# Shaping a nanobody to the helical face of an Hpt domain

A phenylalanine lies amid aliphatic and acidic side chains on a helical face of the target, an Hpt domain-containing protein from Rhodobacterales. The binder directed at this face is a nanobody of 126 residues. None of its variants has been made or assayed, so all structures and binding outcomes are predictions.

Target sequence: MINWNKADELREDIGVDDFGEIVEVFLQEVEEELATLTDKPVAELPASMHFLKGSALNLGFEDFAEKCRQGERAANQIEISALLSCYNASKKQFLEKYQLD

Starting nanobody: QVQLVETGGGLVQPGGSLRLSCTASGFTDDPNYMNWVRQAPGKGLEWLSGIFTRINIAYYADSVKGRFTISRDNAKNTLYLQMNSLQPDDTAVYFCAKALAFGIGLLPGPVEFDYWGQGTQVTVSS

The two are predicted to dock like this:
């Protein structure tokens, strides 16, 4: 689930002309962090989950943020494939909504 | 060992100008989003401005829009805040800040940053 009110507020605050470029920067940062997860020891995963949670909430990716919150609390129970699937579904919906695909 | 160090504060008369600098070191990658925040005596933190350094797009709080300009010297890895038309209410400690989580504190946001400088005092007084 995406919080479309939060996403629309962000779009209004940024401005429609800049929104696409800033979303791209945001998604690149998230994806760079996601790509590191399989190479990290479990002890380092909570910091990554904290980063991903905060980043997700700014765009309204609430389902992804909740998975990150759960992973922050219980890093030994993280299913990276499920986390990636949730992110990719959220990204697809978000980009389609604003015609940024 | 990320470090942020602010300089350029001081005493200035109302209507005056100052330019603050923030030097960043210890980052492995170029910081994507850098911010200026202030704290007036006895008050909470107030986000002032942020810049997306890679795409050079900047945003400002309504309270400083038109008077303050954020910028970055790519060659020096230095963030600036040019402050014009200063008034007594601008008296505060000024910080540069960066969040690990991207986009936190984006306009007009709560101030939740992971890296902070020590701050530089700006006093606007006759």
């Amino acid at each position: 689930m995406i919080n479309w009110n939060k996403a629309d507020e962000l779009r209004e605050d940024i401005g429609v002309d800049d929104f696409g470029e800033i979303v791209e920067v945001f998604l690149q940062e998230v994806e760079e962090e996601l790509a590191t997860l399989t190479d990290k020891p479990v002890a380092e995963l909570p910091a990554s989950m904290h980063f991903l949670k905060g980043s997700a909430l700014n765009l309204g990716f609430e389902d992804f943020a909740e998975k990150c919150r759960q992973g922050e609390r219980a890093a030994n129970q993280i299913e990276i494939s499920a986390l990636l699937s949730c992110y990719n579904a959220s990204k697809k919906q978000f980009l389609e909504k604003y015609q940024l695909d | 060992q990320v470090q942020l160090v602010e300089t350029g504060g001081g005493l200035v008369q109302p209507g005056g100008s100052l330019r603050l600098s923030c030097t960043a070191s210890g980052f492995t990658d170029d910081p994507n989003y850098m911010n200026w925040v202030r704290q007036a005596p006895g008050k909470g933190l107030e986000w002032l401005s942020g810049i997306f350094t890679r795409i050079n797009i900047a945003y400002y709080a309504d309270s400083v829009k038109g008077r303050f300009t954020i910028s970055r010297d790519n060659a020096k890895n230095t963030l600036y805040l040019q402050m014009n038309s200063l008034q007594p209410d601008d008296t505060a400690v000024y910080f540069c800040a960066k969040a690990l989580a991207f986009g936190i504190g984006l306009l007009p946001g709560p101030v939740e940053f992971d890296y902070w400088g020590q701050g530089t005092q700006v006093t606007v007084s006759s």

Numbering runs sequentially along each chain and follows no antibody scheme. Initially, binder N32 in CDR1 hydrogen-bonds to target E29, CDR2 covers target I14, D18, E21, I22 and V25, and CDR3 extends from target D13 across F26 to N58. Each mutant is built on, and compared with, the best design so far, called the working design.

## 1. Mutant I55Y, I57V, L107I

With I55Y, I57V and L107I, predicted binding is weakened relative to the working design. Beforehand, binder I55 rests against target E21, I22 and V25, binder I57 against target D18, and binder L107 against target D13. The mutant cannot be placed reliably. Altered shape may spoil these fits, but no single cause is identifiable, and the starting design stays.

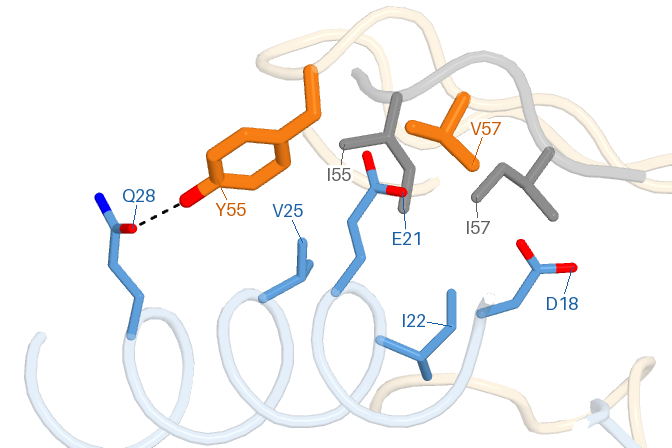
I55Y and I57V near target D18, E21, I22 and V25, with old side chains in gray, new ones in orange and target residues in blue. These views use one predicted model apiece and draw its polar contacts as dashes; some don't hold up in repeat predictions, and the text doesn't count them.

## 2. Mutant F102I, I104A, L107K

The F102I, I104A, L107K variant has stronger computed binding than the working design. In CDR3, binder I102 retains contact with target F26 and E29 and backbone hydrogen bonds to S55 and N58, while exchanging packing against V25 for F51, S55 and L59. Binder K107 adds a salt bridge to target D13, and A104 remains peripheral. Better fit and charge pairing plausibly outweigh a new proximity between like charges, binder D29 and target E32. All three mutations are kept.

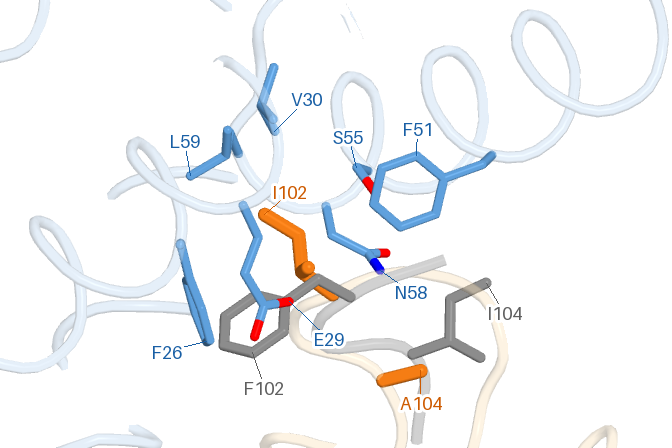
F102I and I104A beside target F26, E29, F51, S55, N58 and L59.

## 3. Mutant I57Y, L100K

After I57Y and L100K, the binder is predicted to hold the target far more loosely than the working design does. Binder I57 had lain against target D18 and I22, while binder L100 only grazed target H50 and F51. No dependable pose emerges, so crowding by the tyrosine is only a possibility. Neither mutation is retained.

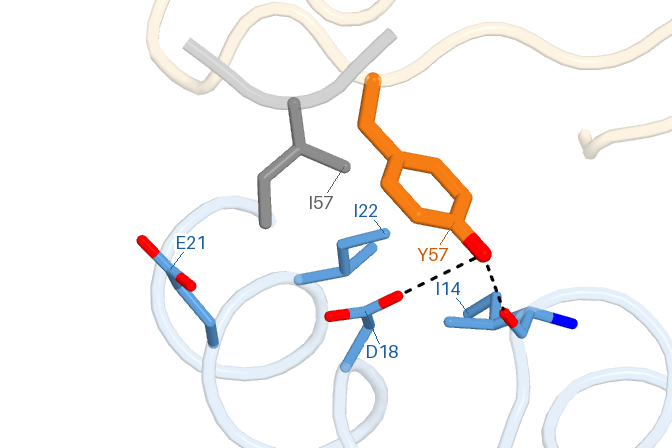
I57Y with target I14, D18, E21 and I22.

## 4. Mutant I102Q, G103T

Carrying I102Q and G103T, the binder underperforms the working design in predicted binding. Binder Q102 hydrogen-bonds to target E29 but abandons F26, F51, S55 and L59, although binder T103 reaches target F26, S55 and N58. The salt bridge from binder R54 to target E32 disappears, as does some packing by binder I55 and K107. The new polar bonds apparently fail to repay these losses, and the pair is dropped.

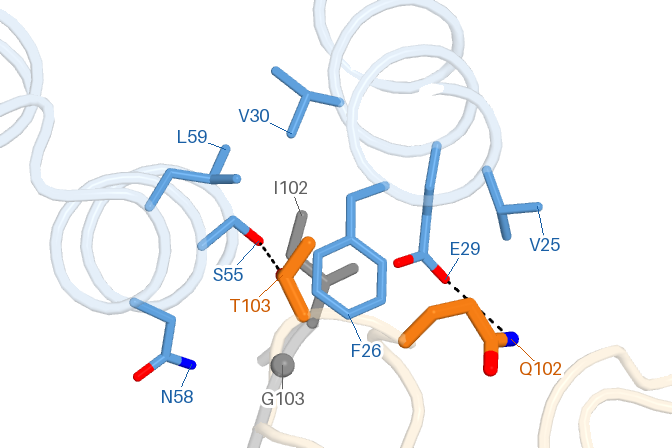
I102Q and G103T among target F26, E29, S55, N58 and L59.

## 5. Mutant N32S, F52K, R54F

For modelled binding, N32S, F52K and R54F are together very harmful. They replace three well-matched binder residues: N32 hydrogen-bonded to target E29, F52 seated on target I22 and F26, and R54 paired with target E32. The mutant has no trustworthy placement and is discarded. A charge on the nonpolar patch is one plausible cause.

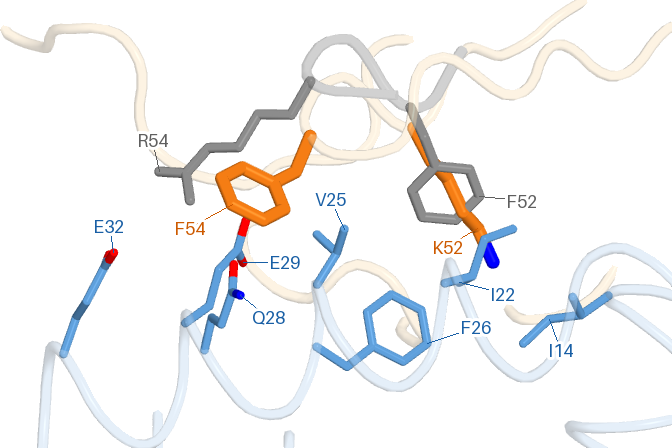
R54F and F52K, with the variant laid onto the earlier design's pose, near target I22, F26, E29 and E32.

## 6. Mutant F52R, Y59S

With F52R and Y59S, predicted binding is greatly weakened relative to the working design. CDR2 gives up two rings: F52, which covers target I22 and F26, and Y59, which touches target I14 and I22 and hydrogen-bonds to the I14 backbone. The new arrangement is uncertain, but arginine and serine seem poor substitutes on this hydrophobic surface. Both rings stay.

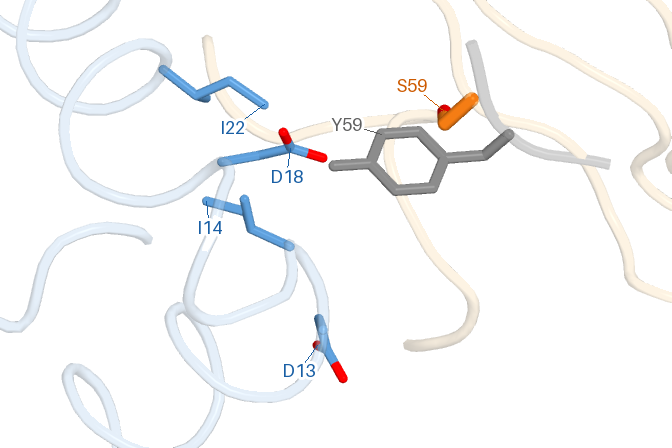
Y59S beside target D13, I14, D18 and I22.

## 7. Mutant F52W, I102T

The F52W, I102T variant is expected to bind more weakly than the working design. Both original side chains contact target F26, and the mutant yields no reliable pose. Tryptophan may be too bulky, or threonine too small and polar to replace isoleucine. These explanations cannot be separated, and the working design stands.

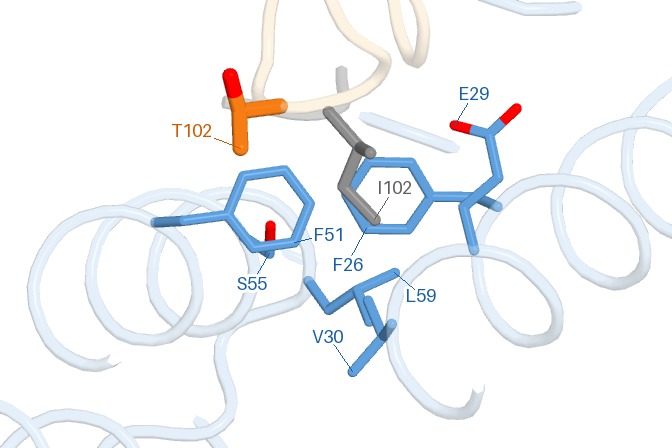
I102T with target F26, E29, F51, S55 and L59.

## 8. Mutant A101N, L106F

After A101N and L106F, the modelled binder grips the target more tightly than the working design does. Whereas binder L106 lay against target I14 alone, F106 spans target L10, D13, I14 and F26. Binder N101 trades alanine's contact with target G54 for packing against F51 and a hydrogen bond to its backbone.

Nearby, binder I102 and G103 gain backbone bonds to target E29 and N58 respectively. Binder I102 loses its contact with target F51 and its bond to S55, and binder N32 stops packing against target E29. Wider nonpolar coverage and the new bonds probably outweigh these losses. Both mutations are carried forward.

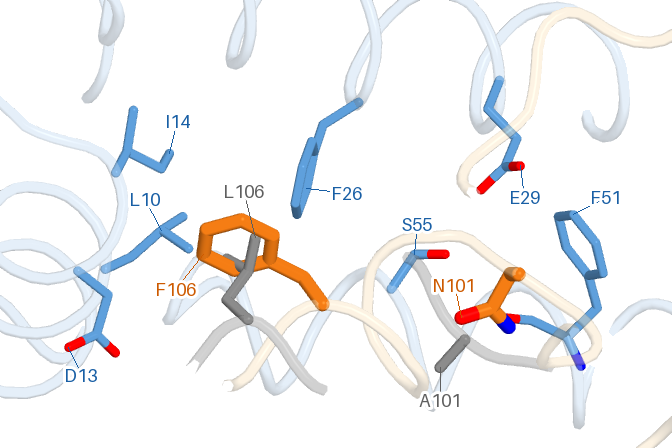
L106F and A101N among target L10, D13, I14, F26 and F51.

## 9. Mutant D29G, G103A

Bearing D29G and G103A, the binder outperforms the working design in computed binding. Binder A103 keeps glycine's backbone bond to target N58, adds one to E29, and nestles against F26 and S55. Binder N101 also gains a hydrogen bond to target S55. The methyl group may fill a small gap. Binder position 29 makes no lasting contact either way, though removing its charge near an acidic surface could help. Both mutations are adopted.

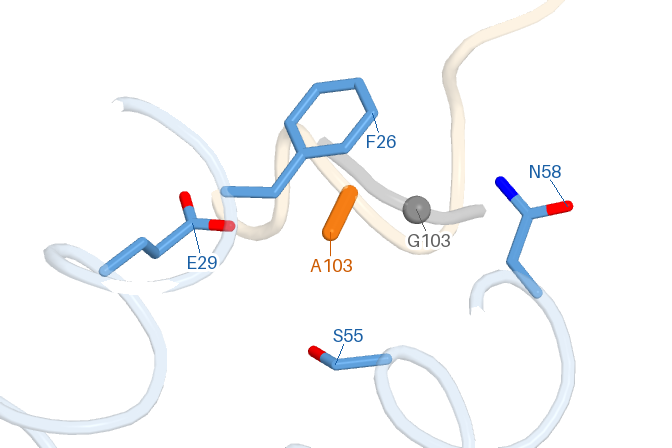
G103A beside target F26, E29, S55 and N58.

## 10. Mutant L100A, A103Y

For predicted binding, L100A and A103Y are strongly detrimental. Shortening binder L100 leaves only a glancing contact with target F51. Binder Y103 still reaches target F26 and N58 but loses S55 and the backbone bond to E29, while binder N101 loses its bond to target S55. The ring probably displaces the loop. Although binder K107 regains its salt bridge to target D13, the mutant is not kept.

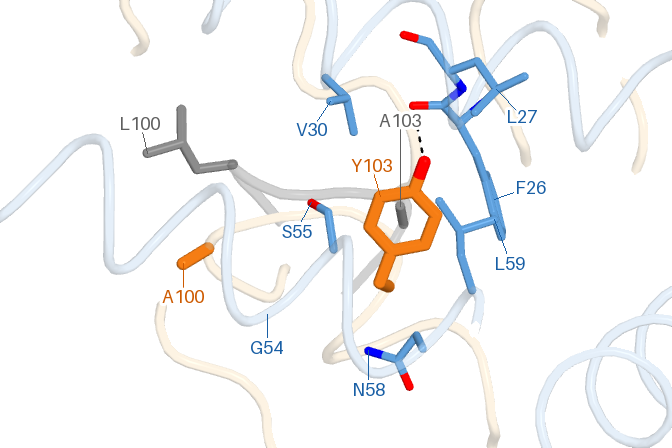
A103Y and L100A with target F26, G54, S55 and N58.

## 11. Mutant N32P, L100Q, P108G

With N32P, L100Q and P108G, predicted binding is improved relative to the working design. Binder P32 brushes target V25, where asparagine had no stable contact, and binder Q100 only skims target E29 and F51. Binder G108 gives up proline's contact with target D13, and binder A103 loses its backbone bond to target N58. The contacts do not explain the gain. All three mutations enter the working design.

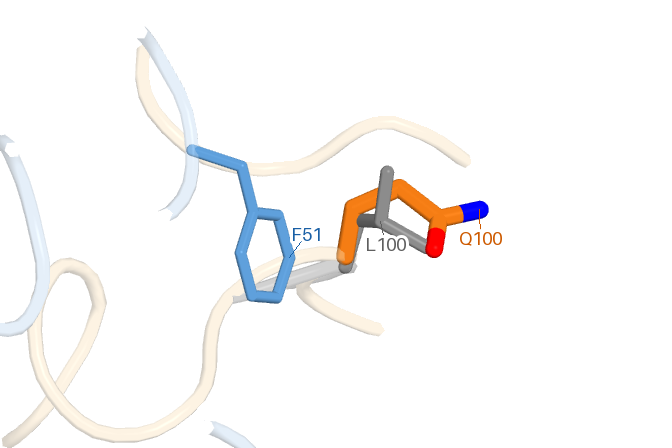
L100Q next to target F51.

## 12. Mutant I57M, A104N

The I57M, A104N variant shows far weaker computed binding than the working design. Binder M57 keeps target D18 but loses I22, while binder N104 turns a faint contact with target N58 into a hydrogen bond. Branched isoleucine may suit target I22 better than flexible methionine does, but these modest changes hardly account for so large a drop. The pair is set aside.

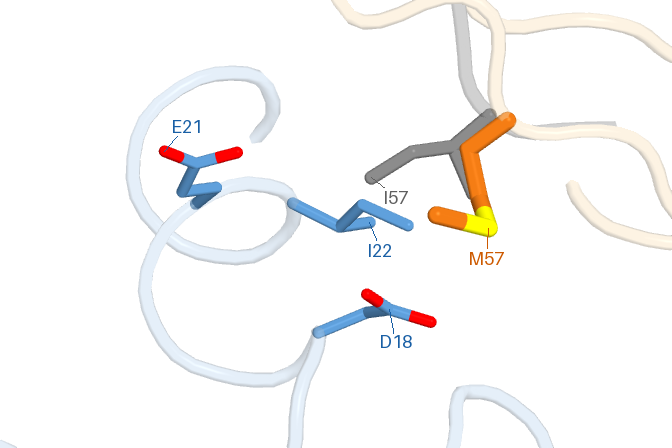
I57M near target D18, E21 and I22.

## 13. Mutant Y59R, N101Y

After Y59R and N101Y, the binder is expected to hold on much more loosely than the working design. Both original side chains hydrogen-bond to the target backbone, binder Y59 at target I14 and binder N101 at target F51. Such bonds demand precise reach, which the replacements may lack, although no credible pose is available to confirm this. Neither is kept.

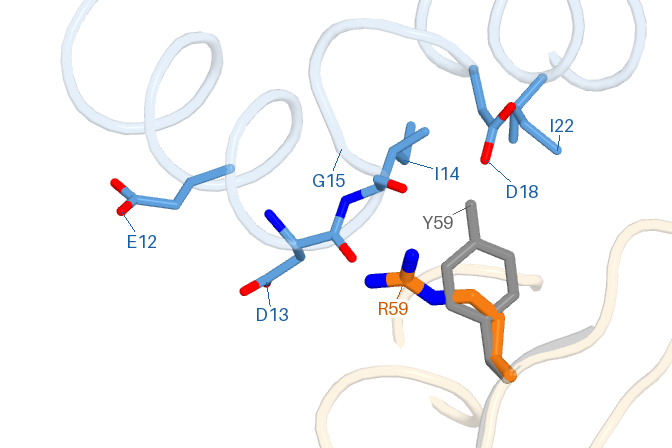
Y59R, with the variant laid onto the earlier design's pose, near target D13, I14, D18 and I22.

## 14. Mutant N101Y, A103L, A104T

Carrying N101Y, A103L and A104T, the binder falls far short of the working design in predicted binding. Binder Y101 loses the bonds to target F51 and S55 and merely grazes N58, while binder L103 and T104 make no persistent contact. Binder I57, I102 and F106 each lose packing too, suggesting that the enlarged loop no longer seats properly. The mutant is rejected.

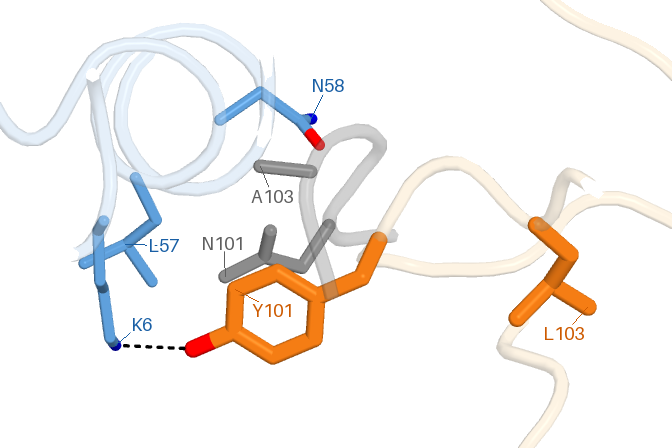
N101Y and A103L, with the old binder laid onto the new pose, near target K6, L57 and N58.

## 15. Mutant N101T, I102H, A103H

For computed binding, N101T, I102H and A103H are severely damaging. The original segment lies against target V25, F26, F51 and S55 and hydrogen-bonds to E29, F51 and S55. The mutant's position is unresolved, but two polar rings plausibly fit badly where aliphatic side chains sat. The working design is unchanged.

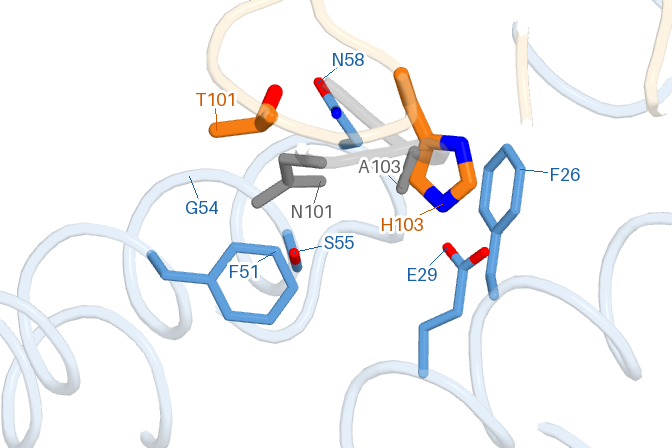
A103H and N101T among target F26, E29, F51 and S55.

## 16. Mutant I57R, Y59W, Q100V

With I57R, Y59W and Q100V, modelled binding is weakened relative to the working design. Binder R57 leaves target I22 but forms a salt bridge with D18 and bonds to the I14 backbone. Binder W59 bonds to the backbone of target D13 instead of I14, and covers I14 and I22. Binder V100 meets target F51, and binder P32 and I55 gain packing, while F106 loses target D13. The mostly richer contacts leave the decline unexplained, and the mutations are dropped.

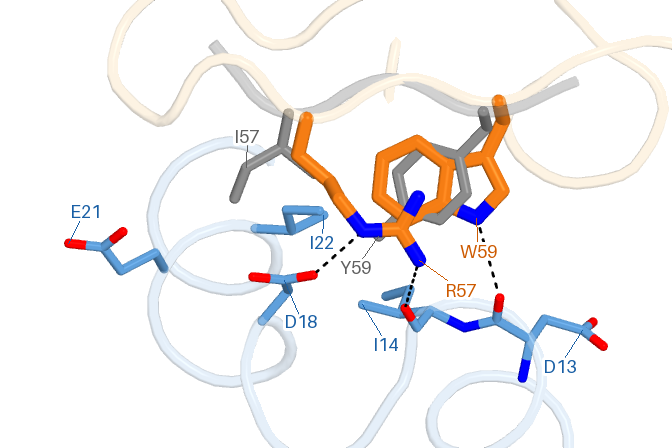
Y59W and I57R beside target D13, I14, D18 and I22.

## 17. Mutant A103V, F106W

The A103V, F106W variant has much weaker predicted binding than the working design. Binder V103 loses alanine's hold on target F26, E29 and S55. Binder W106 retains target D13 and I14 but not L10 or F26, and binder I102 parts from target V25. Either enlargement may exceed the available room, and neither is retained.

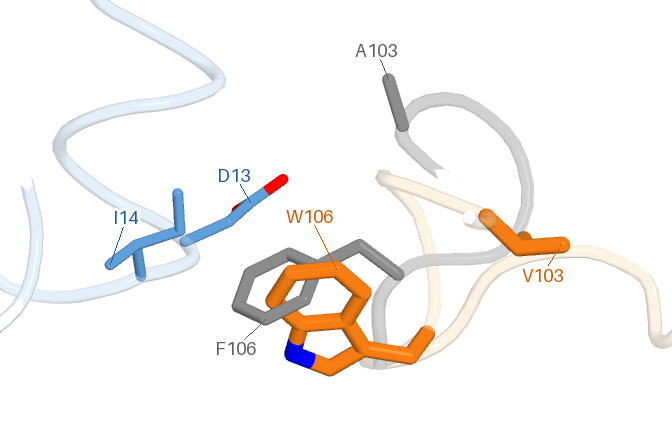
F106W and A103V, with the old binder laid onto the new pose, near target D13 and I14.

## The final design and what the target favors

The best design overall is mutant 11, predicted to bind far better than the starting nanobody and modelled with a confident interface. It carries D29G, N32P, L100Q, A101N, F102I, G103A, I104A, L106F, L107K and P108G.

Final sequence: QVQLVETGGGLVQPGGSLRLSCTASGFTGDPPYMNWVRQAPGKGLEWLSGIFTRINIAYYADSVKGRFTISRDNAKNTLYLQMNSLQPDDTAVYFCAKAQNIAAGFKGGPVEFDYWGQGTQVTVSS

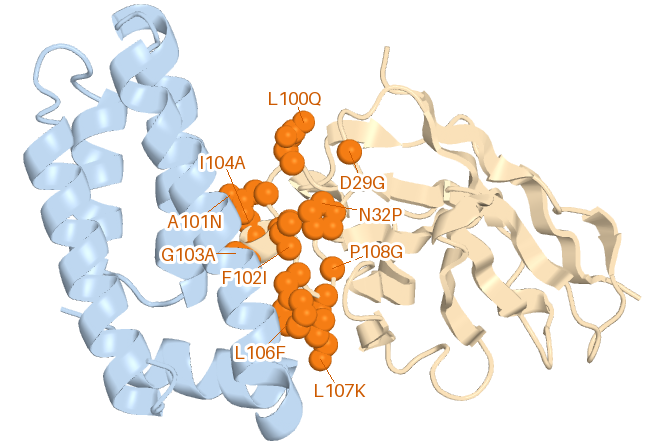
The whole final complex, with the target in pale blue, the binder in pale orange and side chains that differ from the start as orange spheres.

The predictions favor a binder that surrounds target F26 with closely fitted nonpolar side chains. In CDR3, this means isoleucine at 102, alanine at 103 and phenylalanine at 106, the last also reaching target L10, D13 and I14. Hydrogen bonds complete the fit, from binder N101 to target F51 and S55 and from the backbone of binder 102 and 103 to target E29. In CDR2, the predictions favor the original residues: F52 over target I22, V25 and F26, isoleucines at 55 and 57 against target D18, E21 and I22, and tyrosine at 59 bonded to the backbone of target I14.

Because every mutant combines changes, these preferences are inferences from combinations. The predictions disfavor designs with anything larger than alanine at binder position 103, polar side chains at 102, tyrosine at 101, positive charge at 52, 57 or 59, or tryptophan in place of the rings at 52, 59 and 106. Although the site is rich in acidic residues, they favor preserving its hydrophobic fit over adding charges to match them.